Scientist: Which surface of the target does this minibinder cover? The target is a DUF4279 domain-containing protein from Luteibacter.

Target sequence: MTDASLPDADLRQRAPRVRASFRLTSDRHLVDHLKDQLGLEAAHTWQKGDLDDTAINQRRAHGWCLRMPEQRTYTTDTALRELLDALRPRQDEIVTAIKALELDAHFHLDVEVHAGHLPACFWSDANIRAVAIYGASLHAQLIDAPAEGQPADQSMPVSSLAASDIME

Starting binder: MKKLTITIDVSKWSDKDIKKISKQIYKAFKLWRKNGNKGPEVKVSSSDPKKLEEFLKEFKKLLEK

Folding the sequences together gives this model.
């Protein structure tokens, strides 16, 4: 991929931006109490109907979320592992809350990619098993890093493939 | 129900990069299913329909193996 003589700082400057987060949501049950009950200080909560972080869209469900600091990395598995490590001290409490309140659990990896600097989009067995302990879905979103000052294009065609429809 | 969803915007990607990411996603899907999980899904978007067609062609070719 790269010549070994190139400075490592250039590779890090072009590395994908990765934001990892874990979300618990419910359409029916308030979750505000989880902020104190789980004791993860960086976590935040919202109620259905609250404006989202863009202040444009209303939240469609109540939620609790732990967001990791953004990092530049080529390995999304590292970002996932760091998030899992942050959750681990409260894993039993989180799993109990998910069952008791019938919460939907989601791991998110949001990745801004610079052309020619693709991330590795595969994860270790250990991390996949850790995700599974929460009964959670894993979502990885890869988008082009925006050009400086360029607005997002919203008129894109979309296609979807389900493994159950194709893979045997 | 456990689900893996990978969503990709390939609008600015070269054909070479589209092939590379298709192979990586295919490997991730195999590992996800090998761990007993169900239903991996990829959602691809592009402002250029030809890039969307290229991704789908490459990914379907991998699935047929």
């Amino acid at each position: 991929m790269t010549d070994a003589s190139l400075p490592d700082a250039d590779l890090r400057q072009r590395a994908p931006r990765v934001r990892a987060s874990f979300r618990l949501t419910s359409d029916r049950h308030l979750v505000d109490h989880l902020k104190d009950q789980l004791g993860l200080e960086a976590a935040h909560t919202w109620q259905k109907g609250d404006l989202d972080d863009t202040a444009i869209n209303q939240r469609r469900a109540h939620g609790w979320c732990l967001r990791m600091p953004e990092q530049r990395t080529y390995t999304t598995d590292t970002a996932l592992r760091e998030l899992l490590d942050a959750l681990r001290p409260r894993q039993d409490e989180i799993v109990t809350a998910i069952k008791a309140l019938e919460l939907d659990a989601h791991f998110h990896l949001d990745v801004e990619v610079h052309a020619g600097h693709l991330p590795a989009c595969f994860w270790s067995d250990a991390n996949i098993r850790a995700v599974a302990i929460y009964g959670a879905s894993l979502h990885a979103q890869l988008i082009d890093a925006p050009a400086e000052g360029q607005p997002a294009d919203q008129s894109m065609p979309v296609s979807s493939l389900a493994a159950s429809d194709i893979m045997e | 129900m456990k689900k893996l969803t990978i969503t990709i915007d390939v609008s600015k990607w070269s054909d070479k990069d589209i092939k590379k990411i298709s192979k990586q996603i295919y490997k991730a899907f195999k590992l996800w299913r090998k761990n007993g999980n169900k239903g991996p899904e990829v959602k691809v978007s592009s402002s250029d329909p030809k890039k969307l067609e290229e991704f789908l062609k490459e990914f379907k070719k991998l699935l047929e193996k």

Colleague: It covers a strand edge and the neighboring helix and loops. The binder's first strand pairs with target L138, A140 and L142, while its first helix lies across target L118 and I128. All structures and effects here are computational predictions assessed at the interface, not measurements. Residues numbered above 100 are the target's, and the others we discuss are the binder's. Each design is compared with the baseline, the best design so far.

Scientist: What does L4->V + T7->I + P40->K do?

Colleague: Predicted binding is greatly reduced. In the baseline's first strand, L4 rests against W123 and L138, and T7 pairs with A140 and L142. Loop residue P40 shares a backbone hydrogen bond with A163. The edited binder cannot be placed reliably, and this design alone cannot assign blame.

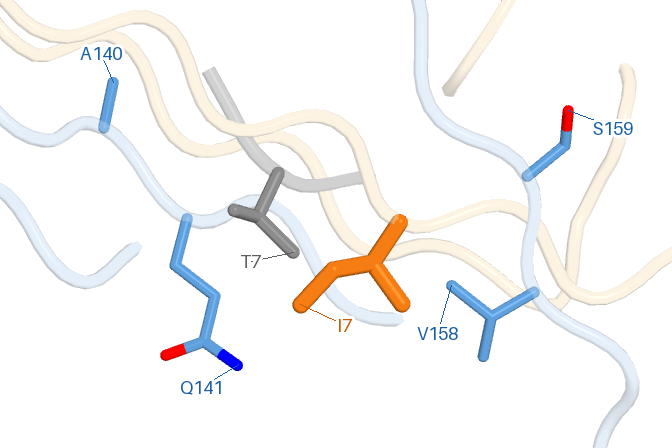
T7->I overlaid on the earlier pose, with the old side chain gray, the new one orange, and target A140, Q141, V158 and S159 blue. Each close-up shows one of several predicted models, with close polar atoms joined by dashes; the discussion ignores those that don't recur across predictions.

Scientist: And L52->Y?

Colleague: It scores below the baseline. Either side chain touches S159 from the second helix, but elsewhere W13 leaves V113 and N35 loses its hydrogen bond to D125. The larger ring may shift how the binder sits.

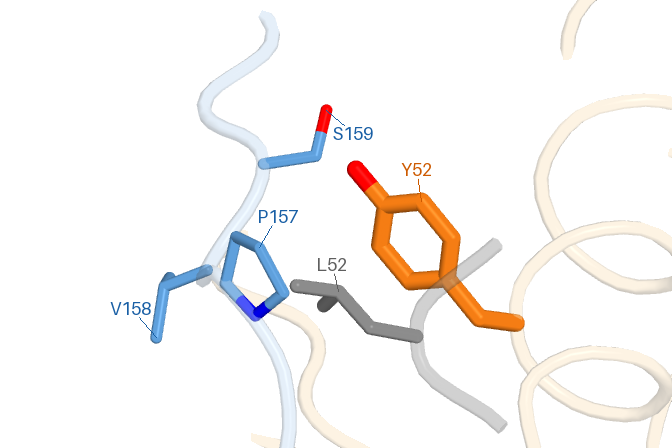
L52->Y beside target P157, V158 and S159.

Scientist: What about L4->V alone?

Colleague: The calculation strongly disfavors it, and no reliable bound arrangement emerges. Valine is shorter and branches nearer the backbone, so it probably cannot fill leucine's space between W123 and L138. This edit could account for the first design's loss by itself.

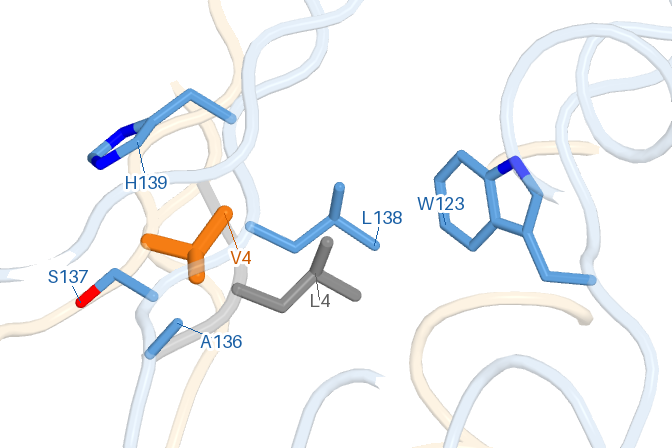
L4->V overlaid on the earlier pose near target W123 and L138.

Scientist: How does K2->G fare?

Colleague: Predicted binding is improved, and G2 joins the baseline. Lysine in this terminal loop lies against A132 and G135, whereas glycine only grazes G135, A136 and S137. The W13 contact with V113 and the K20 contact with L118 also disappear, so contacts don't explain the gain.

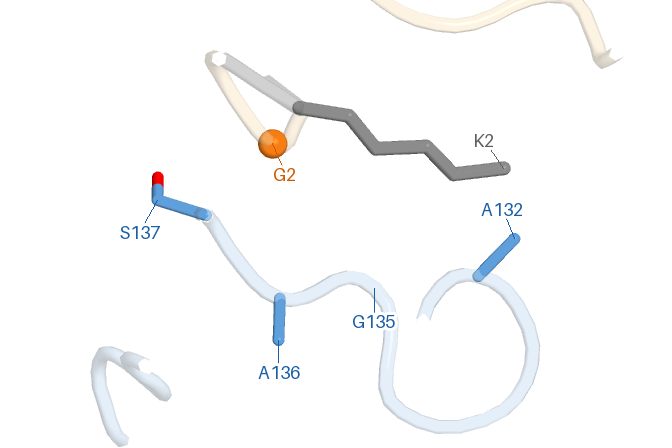
K2->G near target A132, G135, A136 and S137.

Scientist: And A28->I?

Colleague: Predicted binding is essentially unchanged, so alanine stays. Isoleucine keeps this first-helix position's contact with W123 and adds F122, while W13 regains V113. Extra hydrophobic bulk fits here without a clear benefit.

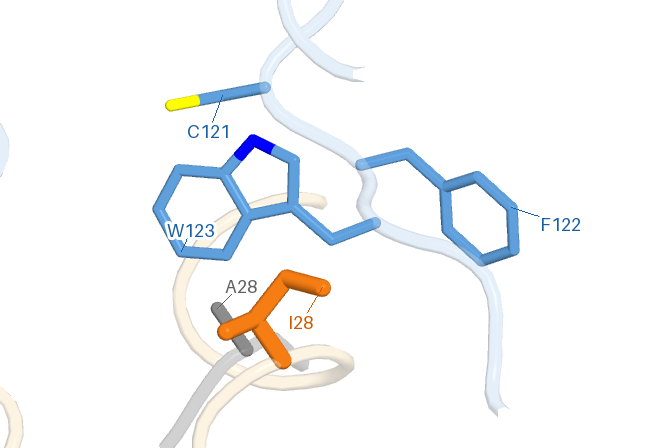
A28->I beside target C121, F122 and W123.

Scientist: What happens with L4->V + T7->Y + W32->M?

Colleague: It scores far below the baseline. V4 keeps L138 but loses W123. Y7 preserves the strand pairing and adds I143. In the first helix, W32 touches I128, V131 and L138, whereas methionine reaches W123 and I128. Thinner hydrophobic packing is a plausible cause, with L4->V already suspect.

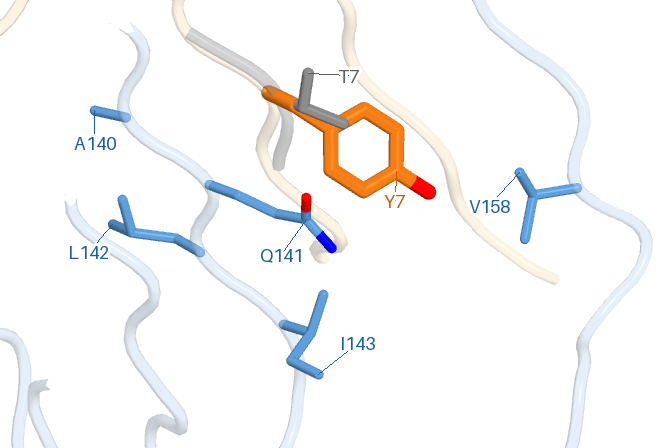
T7->Y beside target A140, Q141, L142 and I143.

Scientist: What about S11->T?

Colleague: It scores level with the baseline and is not kept. Serine in this loop only brushes D144, and threonine makes no lasting contact, so the interface changes little.

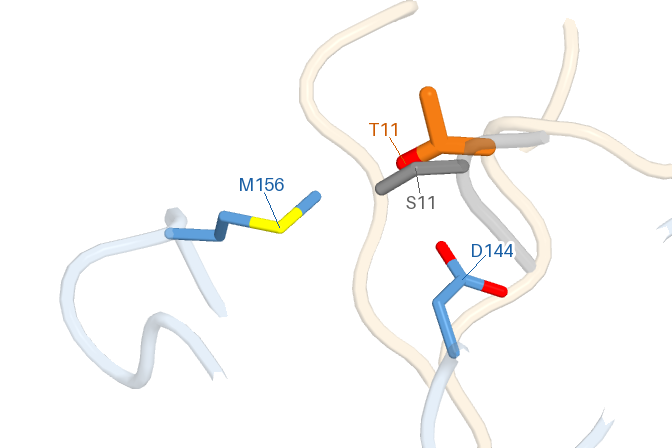
S11->T near target D144 and M156.

Scientist: And F29->Y + S45->I + L56->Q?

Colleague: Together they are predicted to destabilize the complex. Y29 gains M167, I45 settles more firmly against V158, and Q56 adds I166 to leucine's contact with L161. These added contacts don't explain the loss. Polar glutamine might disturb the second helix's packing, but no edit is isolated.

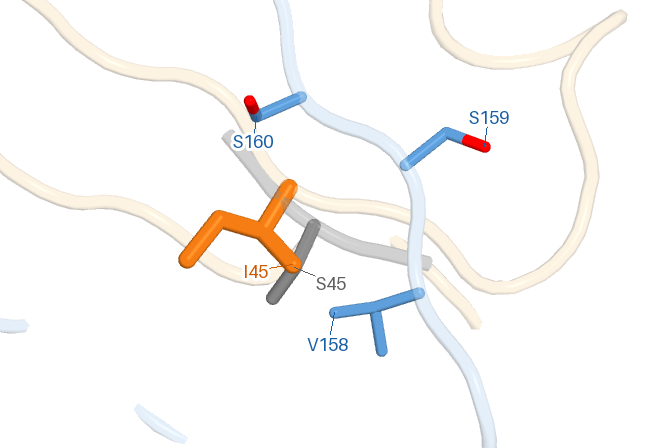
S45->I beside target V158, S159 and S160.

Scientist: How about T7->F + V42->W + S46->L?

Colleague: Predicted binding is sharply reduced, with no dependable placement of the binder. In the baseline, T7 lies against Q141, V42 in the second strand skims L161 and A162, and loop residue S46 skims M156 and V158. All three grow larger, so crowding is possible.

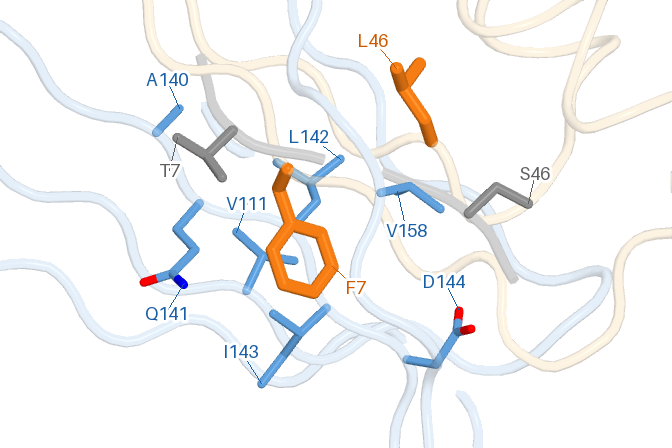
T7->F + S46->L overlaid on the earlier pose near target Q141, I143 and V158.

Scientist: What does K3->L do?

Colleague: The calculation shows no real preference, so lysine stays. Both residues hydrogen-bond to S137 and L138 through their backbone, which probably explains why the side chain matters little.

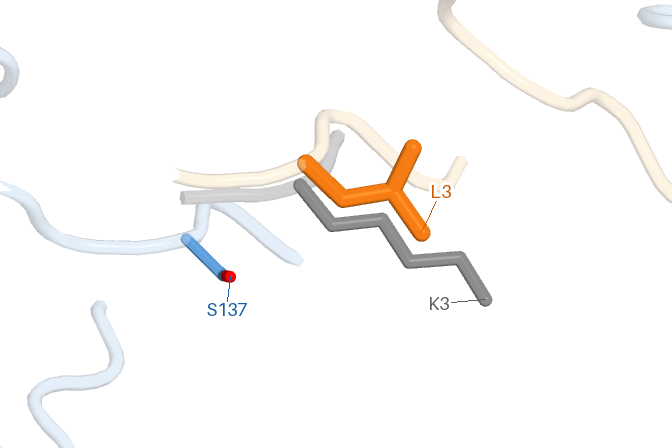
K3->L beside target S137.

Scientist: And T7->I + N37->R + E41->V?

Colleague: Predicted binding is about unchanged, and none is kept. I7 retains the strand pairing and adds H139. Loop residue N37 only grazes I128 and A132, while arginine rests on A132 and hydrogen-bonds to the A136 backbone. V41 loses glutamate's faint contact with A163. Isoleucine at 7 is thus tolerated, at least in this company.

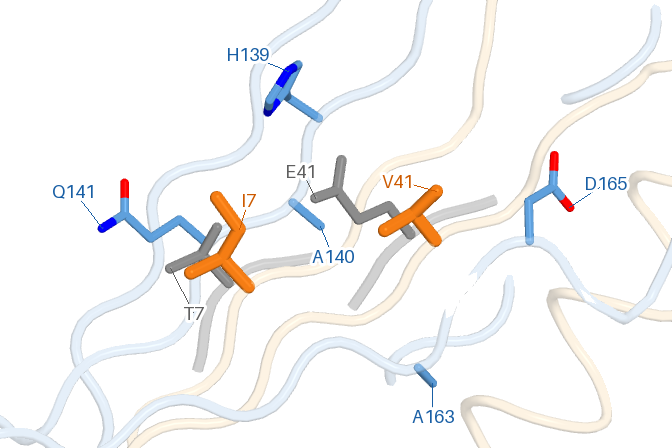
T7->I + E41->V near target H139, Q141 and A163.

Scientist: What about D9->N + W13->Y + R33->E?

Colleague: This design scores above the baseline, and all three edits carry forward. D9, in the first strand, sits near the likewise negative D144. Asparagine removes that repulsion while keeping the backbone bond to L142. In the following loop, Y13 keeps L118 but gives up tryptophan's contact with L142 and hydrogen bond to D144. E33 loses arginine's marginal contact with E168. Charge relief is a plausible reason, though the edits aren't separated.

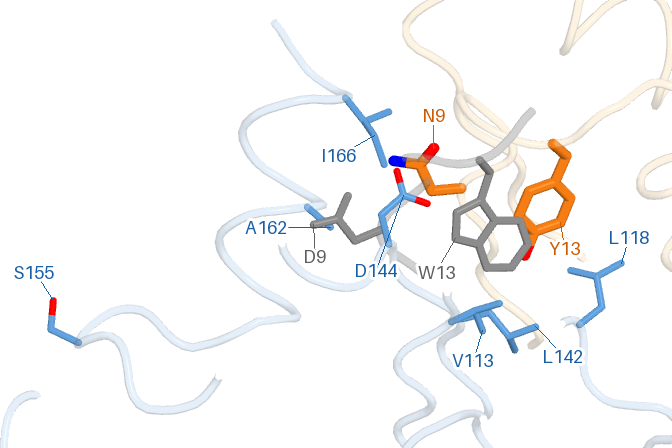
D9->N + W13->Y near target L118, L142 and D144.

Scientist: How does I21->A + N37->D + S45->P fare?

Colleague: It is strongly disfavored. A21 loses isoleucine's light contacts with L118 and L142, and D37 no longer grazes A132. P45 gains M156, while L31 trades D125 for F122. Alanine may underpack the first helix and proline may distort the second strand, but either explanation is an inference.

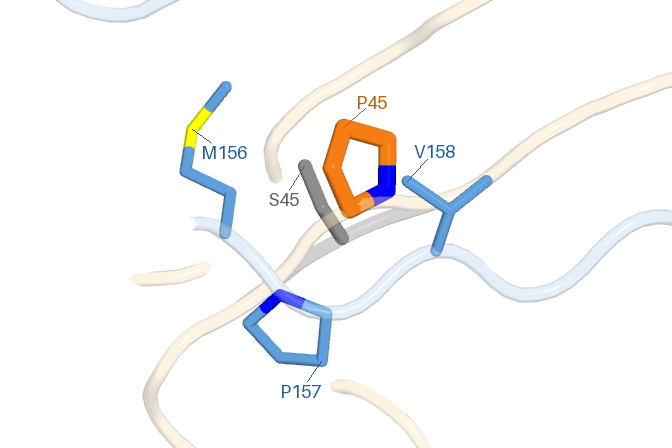
S45->P near target M156, P157 and V158, with the old binder overlaid on the new pose.

Scientist: And I25->M?

Colleague: Predicted binding is greatly reduced. Neither side chain touches the target consistently in this comparison, and I6 even gains A140, so the contacts offer no explanation. Isoleucine may help hold the first helix in place.

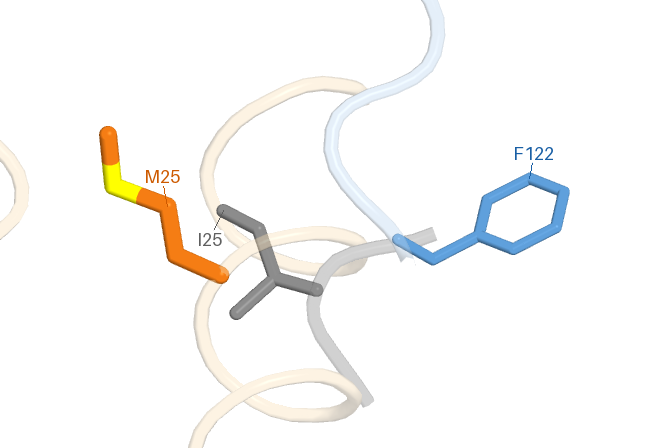
I25->M near target F122.

Scientist: What happens with A28->T?

Colleague: It scores below the baseline. Threonine still touches W123 and K12 gains A115, but L4 loses W123. Since the larger isoleucine is tolerated at 28, a hydroxyl in this hydrophobic patch seems a likelier problem than size.

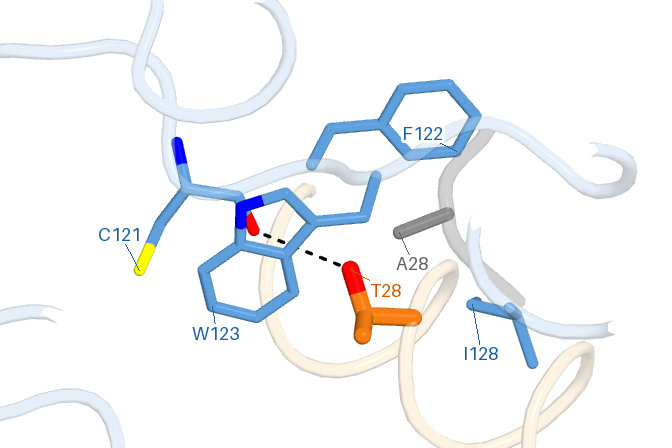
A28->T near target F122, W123 and I128.

Scientist: What about L4->I + K12->E + Q24->K?

Colleague: The calculation disfavors it heavily and gives no trustworthy bound structure. In the baseline, L4 meets W123 and L138, loop residue K12 lies against D144, and Q24 brushes A120 and C121. Isoleucine changes the branching at a sensitive position, and glutamate could repel D144, but their shares are unknown.

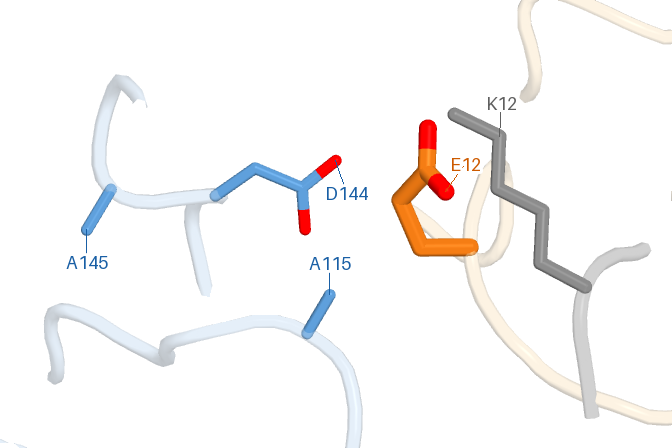
K12->E near target A115, D144 and A145.

Scientist: And S11->V?

Colleague: It scores far below the baseline. Both residues merely graze D144, so contacts don't account for it. Similarly shaped threonine is tolerated on an earlier baseline, suggesting that this loop position prefers a hydroxyl.

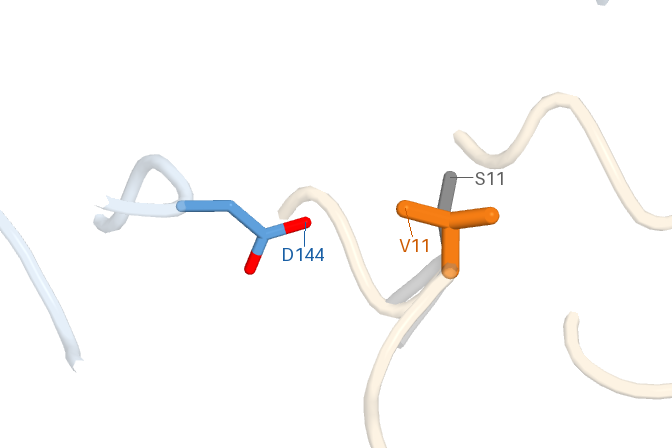
S11->V near target D144, with the old binder overlaid on the new pose.

Scientist: What does L31->R do?

Colleague: It is predicted to stabilize the complex and enters the baseline. Leucine in the first helix lies against D125 without complementing its charge. Arginine forms a salt bridge with D125 and lays its long side chain along F122, S124 and I128. That apparently outweighs losing the K3 bond to S137 and the W32 contact with V131.

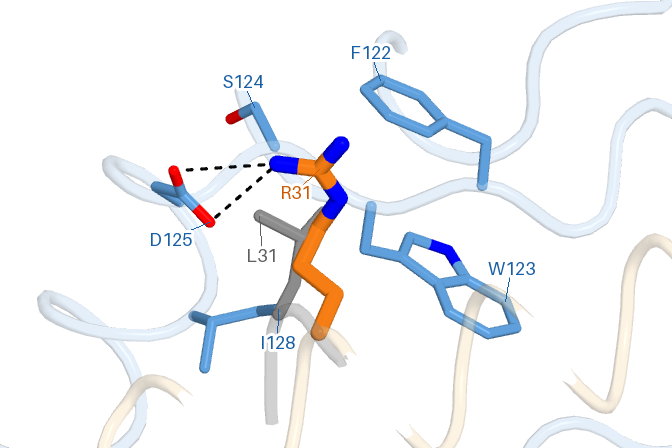
L31->R beside target F122, S124, D125 and I128.

Scientist: And D17->T + R31->E + K43->L?

Colleague: Predicted binding is reduced by a large margin. T17 retains aspartate's contact with L118, and L43 loses only a light touch on L161. E31 loses arginine's packing and salt bridge and puts a negative charge beside D125, while N35 loses its bond to R129. Charge reversal is the likeliest cause, although it isn't isolated.

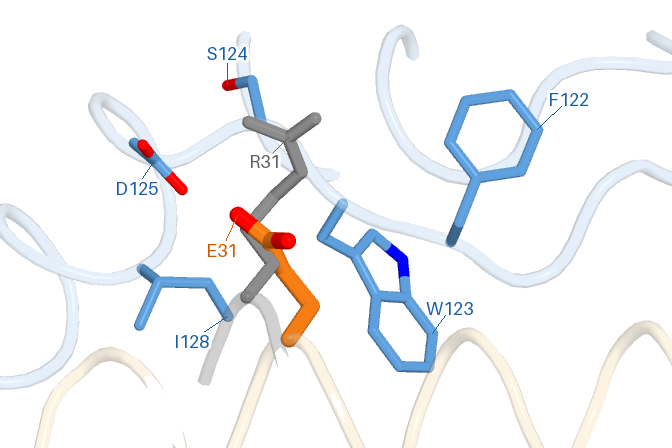
R31->E beside target F122, S124, D125 and I128.

Scientist: Which design is best overall?

Colleague: The one carrying K2->G + D9->N + W13->Y + L31->R + R33->E. It scores far above the start, and its interface is predicted with confidence.

Final binder: MGKLTITINVSKYSDKDIKKISKQIYKAFKRWEKNGNKGPEVKVSSSDPKKLEEFLKEFKKLLEK

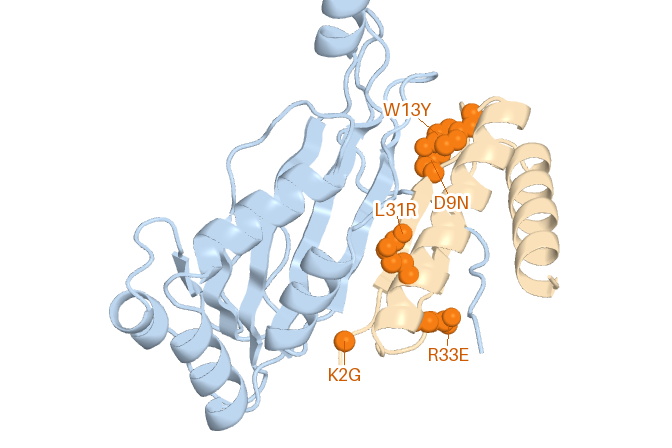
The final complex, with the target pale blue, the binder pale orange and side chains that differ from the start as orange spheres.

Scientist: So what does this target want from a binder?

Colleague: The predictions favor a strand whose backbone, at binder positions 3, 5, 7 and 9, pairs with target L138, A140 and L142. Beside it, hydrophobic L4, I6, A28 and W32 cover the patch formed by target W123, I128 and L138, with leucine at 4 especially important. Y13, D17 and I21 cover target L118, while F29, F59 and L63 gather around target M167.

Near the target's aspartates, the predictions favor positive or neutral polar partners: R31, K34 and N35 at D125, and, less certainly, N9 and K12 near D144. They also favor glycine at 2, a small hydroxyl-bearing residue at 11 and isoleucine at 25. They disfavor valine at 4 or 11, methionine at 25, threonine at 28, tyrosine at 52, and probably acidic side chains facing either aspartate. Added contacts alone do not reliably improve predicted binding.